# A nanobody against a helical face of a DUF4286 protein

The target was a DUF4286 domain-containing protein from the Microgenomates group, possibly a single domain of it. The site was a helical surface where aromatic and aliphatic side chains lay among lysines and glutamates.

Target sequence: MKVLQWSMTIPNNKEQAFIKWFDEFAGPTLEGFGAKKHELHKVEDKQIIGRQTLEKNRFIERVYFEDSFNLPDYFTNVKNNSEAHKLSQSYEEIFGATDIELRILVSP

Starting nanobody (VHH) sequence: EVQLVESGGGLVQPGGSLRLSCAASGFDIFYAVMSWVRQAPGKGLEWIGRIISRINIDYNPSLKSLVTISRDNSKNTLYLQMNSLRAEDTATYYCATRLYDDDDPDKYYWGQGTTVTVSS

Every complex here was modeled, and every binding outcome was a prediction from those models, not a measurement. Residues were numbered sequentially along each chain, not by an antibody scheme. Each step made swaps in the baseline, the best nanobody so far.

## The aromatic contacts of CDR1 and CDR3

Step 1 made F30Y/I52M/P105W, one swap in each binding loop. In CDR1, F30 had rested against target F25, E83, K86 and L87. In CDR2, I52 had met target E24 and F25, and in CDR3, P105 had covered target A17. The variant ranked far worse. It could not be placed reliably on the target, so its contacts were unknown, but added bulk may have crowded the interface.

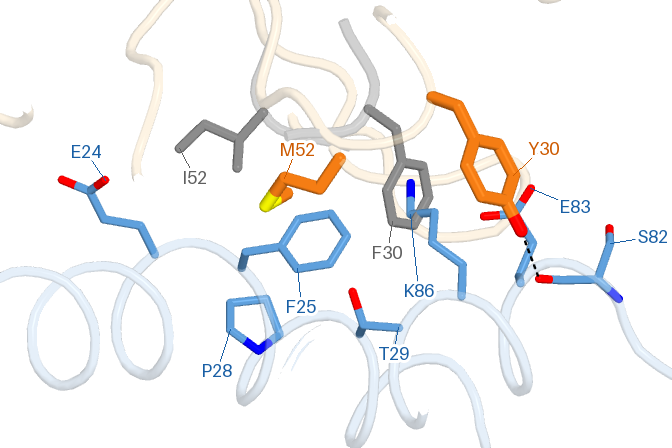
Binder swaps F30Y/I52M near target E24, F25, E83 and K86, with old side chains gray, new ones orange and target residues blue. Here and below, any dashes link polar atoms that lie close in one sampled model; only those that persist from model to model count as bonds in the text.

Step 2 tried F30W/V33A/Y100W. Besides F30, this changed V33, which had grazed target E24, and CDR3's Y100, which had lain against target W21 and F95 and hydrogen-bonded to E24. Predicted affinity fell sharply, with no dependable binding geometry. Losing the tyrosine hydroxyl was one possible cause.

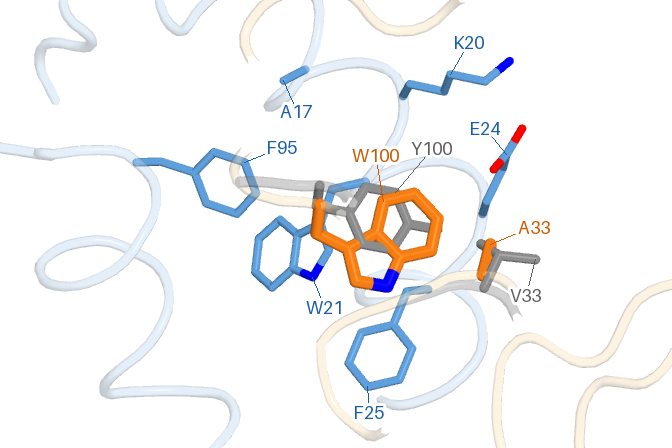
Binder swaps Y100W/V33A near target W21, E24 and F95.

## The charged rim and its neighbors

In step 3, I55T/D106Q altered CDR2's I55, which had brushed target P28, T29 and G32, and CDR3's D106, which had formed a salt bridge with target K20. The pair was predicted to be strongly deleterious, and the contacts were unresolved. Glutamine could offer hydrogen bonds but no charge, making the salt bridge a plausible loss.

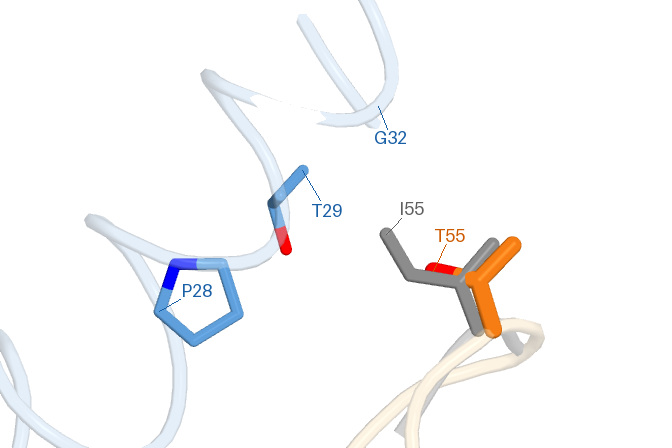
Binder swap I55T, overlaid on the baseline's pose, near target P28, T29 and G32.

Step 4 introduced L99S/D101E in CDR3. L99 had made no lasting target contact, while D101 had paired with target K14 and leaned on I94. Predicted affinity was much lower, and the nanobody's placement was uncertain. Since the charge was preserved, altered reach or loop shape may have been responsible.

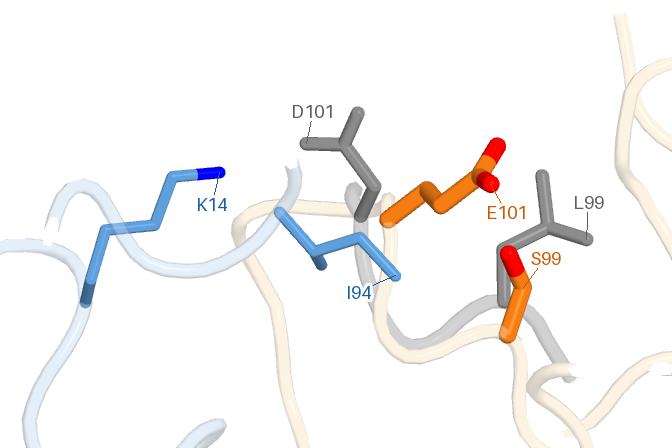
Binder swaps L99S/D101E with target K14 and I94.

Step 5 combined F30R/Y31A/R50E. The CDR1 rings F30 and Y31 had both touched target K86, with Y31 also reaching I94, whereas R50 had only skimmed target E24. This design ranked far worse and gave no trustworthy complex. Removing both rings probably cost nonpolar contact, and the arginine may have been repelled by target K86.

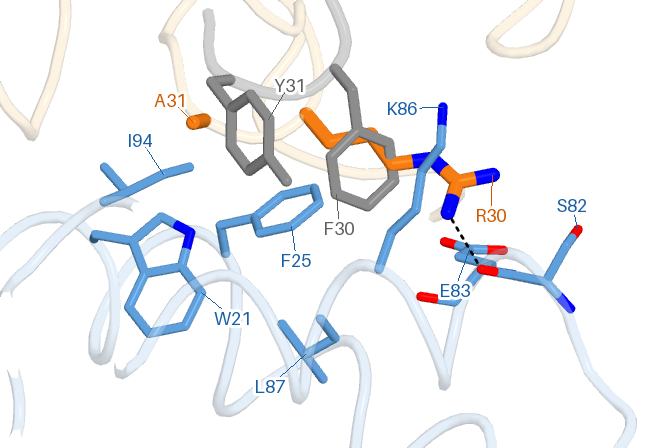
Binder swaps F30R/Y31A near target F25, K86, L87 and I94.

With Y100A/D101R, step 6 changed the ring lying on target W21 and F95 and the acid paired with target K14. The swaps were predicted to be very harmful. No clear contacts emerged, but alanine would have left a gap, and arginine would have faced a like charge.

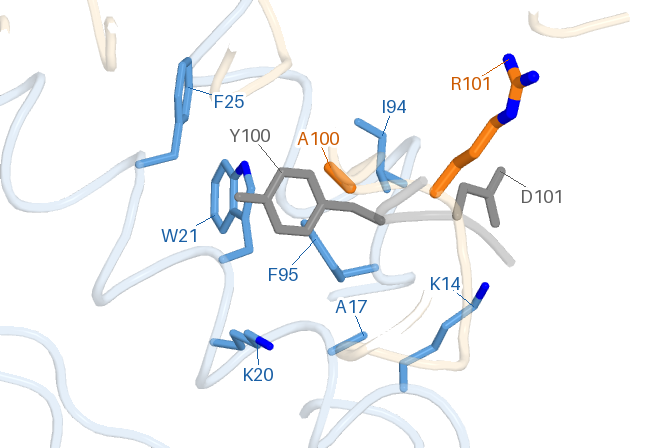
Binder swaps Y100A/D101R near target K14, W21 and F95.

Step 7 made D28Y/F30Y/Y100T. CDR1's D28 had formed a salt bridge with target K86, while F30 and Y100 had covered the target's aromatic residues. Predicted affinity fell steeply, leaving the binding mode undefined. The missing charge, the added hydroxyl at position 30 or the lost ring at position 100 could each have contributed.

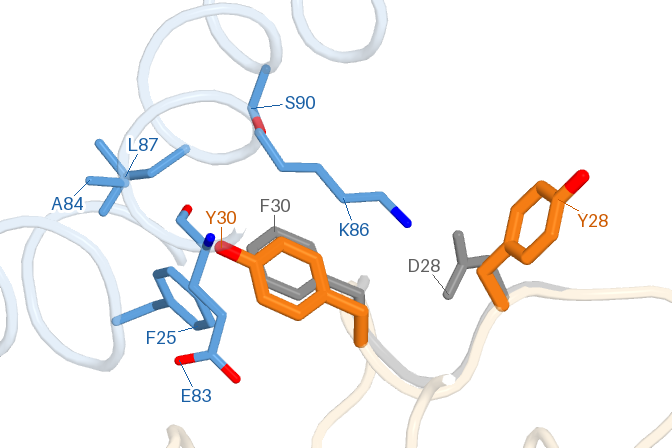
Binder swaps D28Y/F30Y, overlaid on the baseline's pose, near target F25, E83 and K86.

## Around the target's K20, E24 and F25

Step 8 tested Y31F/I52T/D58N. Y31 had touched target K86 and I94, I52 had sat against target E24 and F25, and CDR2's D58 had no regular partner on the target. The variant ranked far worse, without a credible placement. Threonine, smaller and more polar than isoleucine, may have covered target F25 poorly.

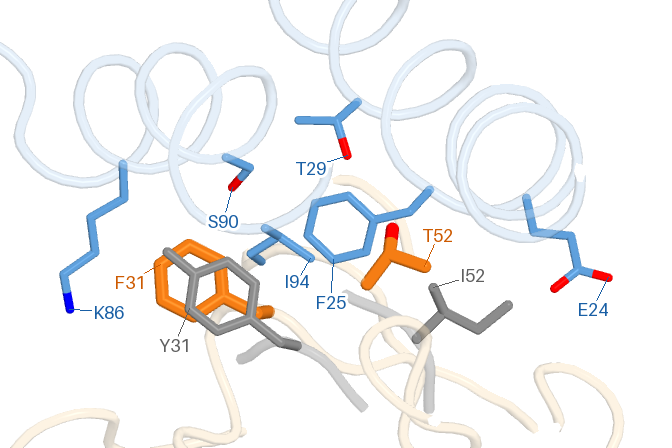
Binder swaps Y31F/I52T near target E24, F25, K86 and I94.

In step 9, F30L/Y100W/D106I replaced the rings on target F25 and W21, along with the acid paired with target K20. Predicted affinity was far lower. The models did not settle on an interface, though a reasonable guess was that isoleucine left K20 without its partner while the aromatic packing was also disturbed.

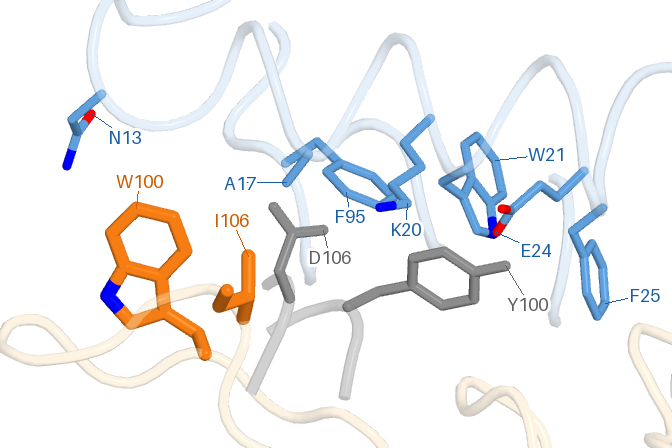
Binder swaps Y100W/D106I, overlaid on the baseline's pose, near target K20, W21 and F95.

Step 10 applied only Y31F/I52T, again changing the contacts with target K86, I94, E24 and F25. It ranked worse, and its contacts were indeterminate. The pair was therefore unfavorable even without D58N, though less so than in step 8. The lost hydroxyl and the lost isoleucine could not be judged separately.

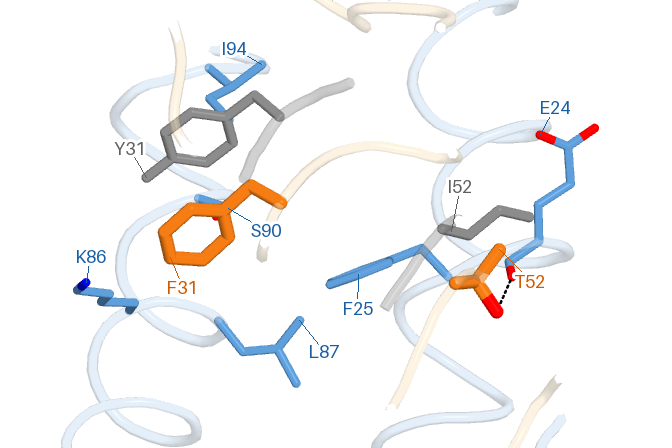
Binder swaps Y31F/I52T near target F25, K86, S90 and I94.

Step 11 brought together F30R/V33A/Y100F. F30 had lain on target F25 and L87, V33 had been near target E24, and Y100 had hydrogen-bonded to that glutamate. The combination was predicted to be strongly deleterious, with no reliable complex. Phenylalanine could not supply the hydrogen bond, and arginine probably suited the nonpolar patch poorly.

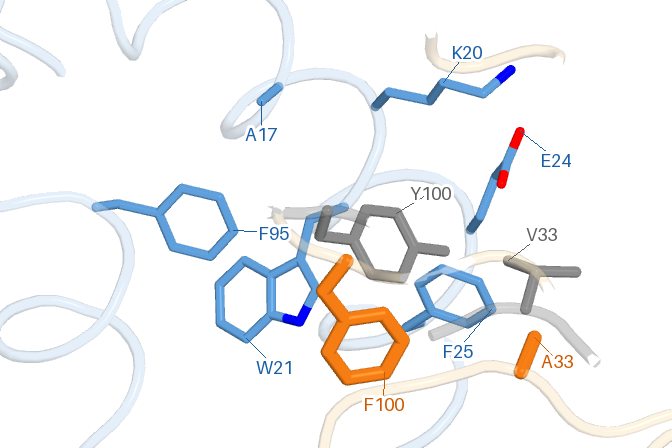
Binder swaps Y100F/V33A near target W21, E24 and F95.

Step 12, R98Y/D102N/D106G, changed charged residues in CDR3. R98 had paired with target E24 while pressing against the like-charged K20, D106 had paired with that lysine, and D102 had no consistent contact. Predicted affinity fell a long way, and the geometry was unclear. Any relief of repulsion was apparently outweighed, perhaps by lost salt bridges or a looser loop.

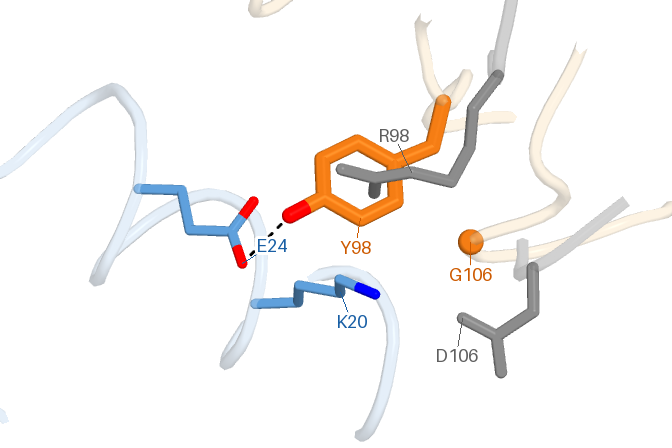
Binder swaps R98Y/D106G near target K20 and E24.

Step 13 used Y31W/I52T, enlarging the ring beside target K86 and I94 and shrinking the side chain on target E24 and F25. It ranked far worse and yielded no interpretable contacts. Every variant carrying I52T had lost ground, suggesting a need for nonpolar bulk there, although position 31 had always changed too.

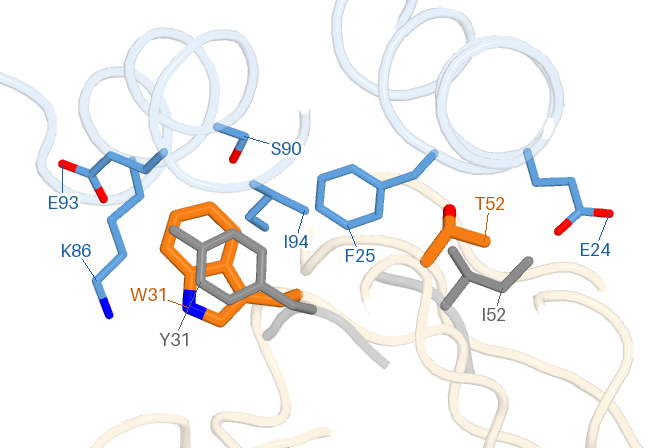
Binder swaps Y31W/I52T near target F25, K86 and I94.

## The CDR1 patch and the CDR3 loop

Step 14 made F30Q/R54N/D101F. F30 had covered target F25 and L87, while CDR2's R54 and CDR3's D101 had formed salt bridges with target E83 and K14, respectively. The set was predicted to be very harmful, and no convincing arrangement appeared. Giving up a ring and both charges together was the likely cost.

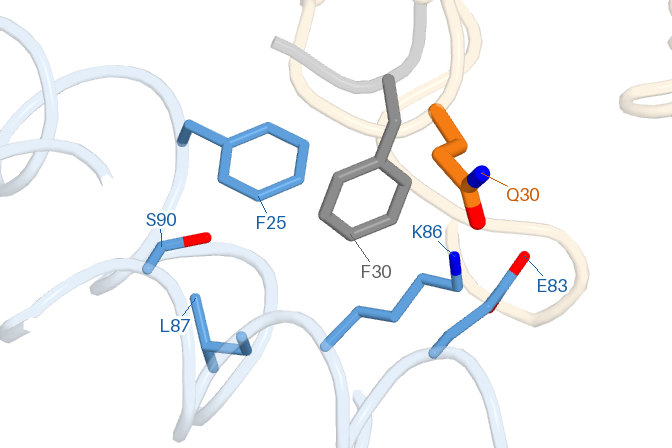
Binder swap F30Q near target F25, E83, K86 and L87.

Step 15 introduced F30W/M34Q/D58N. Of the old residues, only F30 had consistently touched the target, at F25, E83, K86 and L87. Predicted affinity rose, and this design replaced the starting nanobody as the baseline.

W30 kept the contacts with target F25, K86 and L87 but not E83. Next to it, Y31 now rested on target S90 and hydrogen-bonded to it. The broader indole may have seated CDR1 better, although M34Q or D58N could have acted indirectly. Both F30W and D58N had appeared in poorly ranked variants, so neither guaranteed a gain.

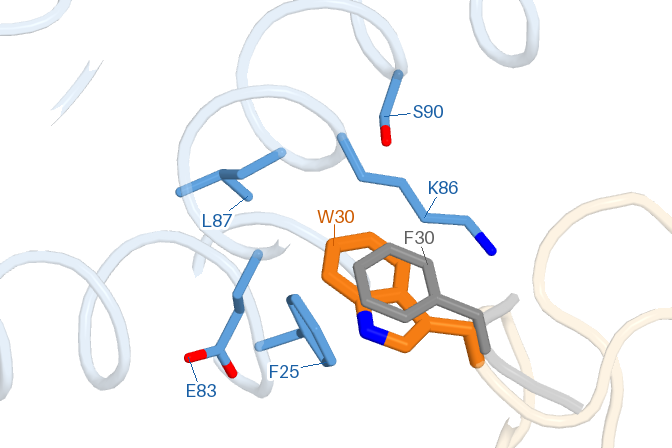
Binder swap F30W near target F25, K86, L87 and S90.

Step 16 applied L99S/D101E, the swaps of step 4, to this baseline. L99 had lacked a stable target contact, and D101 had engaged target K14 and I94. The variant ranked far better and became the baseline.

S99 still had no regular target partner, and E101 only grazed K14 and I94. Instead, binder D103 took up the salt bridge with target K14, and also touched and hydrogen-bonded to target N13. Binder N56 lost its hydrogen bond to the target's E24 backbone, and R98 stopped pressing on target K20. CDR3 may have rearranged in a way that depended on the step 15 swaps, but the contacts did not explain the reversal from step 4.

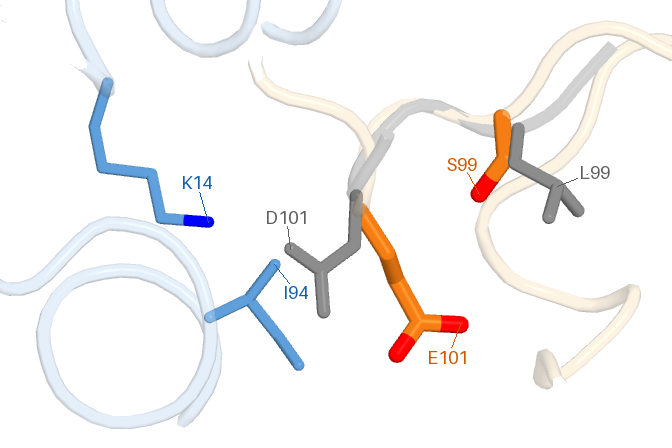
Binder swaps L99S/D101E with target K14 and I94.

Step 17 tried W30F/Y108D. W30 had lain against target F25, K86 and L87, while CDR3's Y108 had made no persistent target contact. Predicted affinity was much lower, so the baseline stayed. The restored F30 touched target F25, E83 and K86 but not L87. That fitted an advantage for tryptophan, though Y108D might instead have unsettled CDR3.

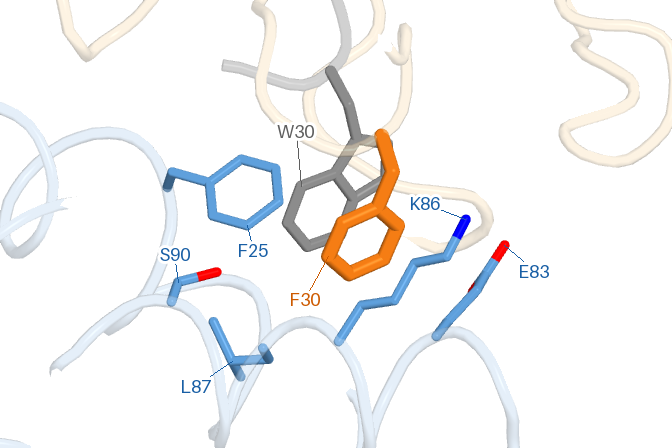
Binder swap W30F near target F25, E83, K86 and L87.

## The whole interface

The best design came from step 16 and carried F30W/M34Q/D58N/L99S/D101E. It ranked far better than the start, and its interface was modeled with confidence.

Final nanobody sequence: EVQLVESGGGLVQPGGSLRLSCAASGFDIWYAVQSWVRQAPGKGLEWIGRIISRININYNPSLKSLVTISRDNSKNTLYLQMNSLRAEDTATYYCATRSYEDDDPDKYYWGQGTTVTVSS

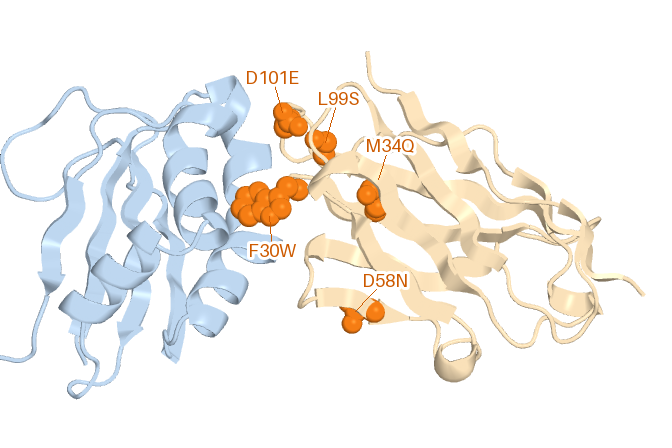
The final complex, with the target pale blue, the binder pale orange and side chains that differed from the start as orange spheres.

The predictions favored an aromatic and nonpolar center. Binder W30 lay on target F25 and L87, I52 on F25, Y31 on I94, Y100 on W21 and F95, and P105 on A17. Tyrosine seemed to suit positions 31 and 100 because it also hydrogen-bonded to target S90 and E24, respectively. Around this center they favored complementary charges: binder acids D28, D103 and D106 facing target K86, K14 and K20, and binder R54 and R98 facing target E83 and E24.

The changes to avoid, as predicted, were combinations that put a polar or charged residue at binder position 30, replaced Y31, Y100 or I52, or removed the salt-bridging charges. No swap was tested alone, and context mattered: the predictions favored S99 and E101 only alongside W30, Q34 and N58.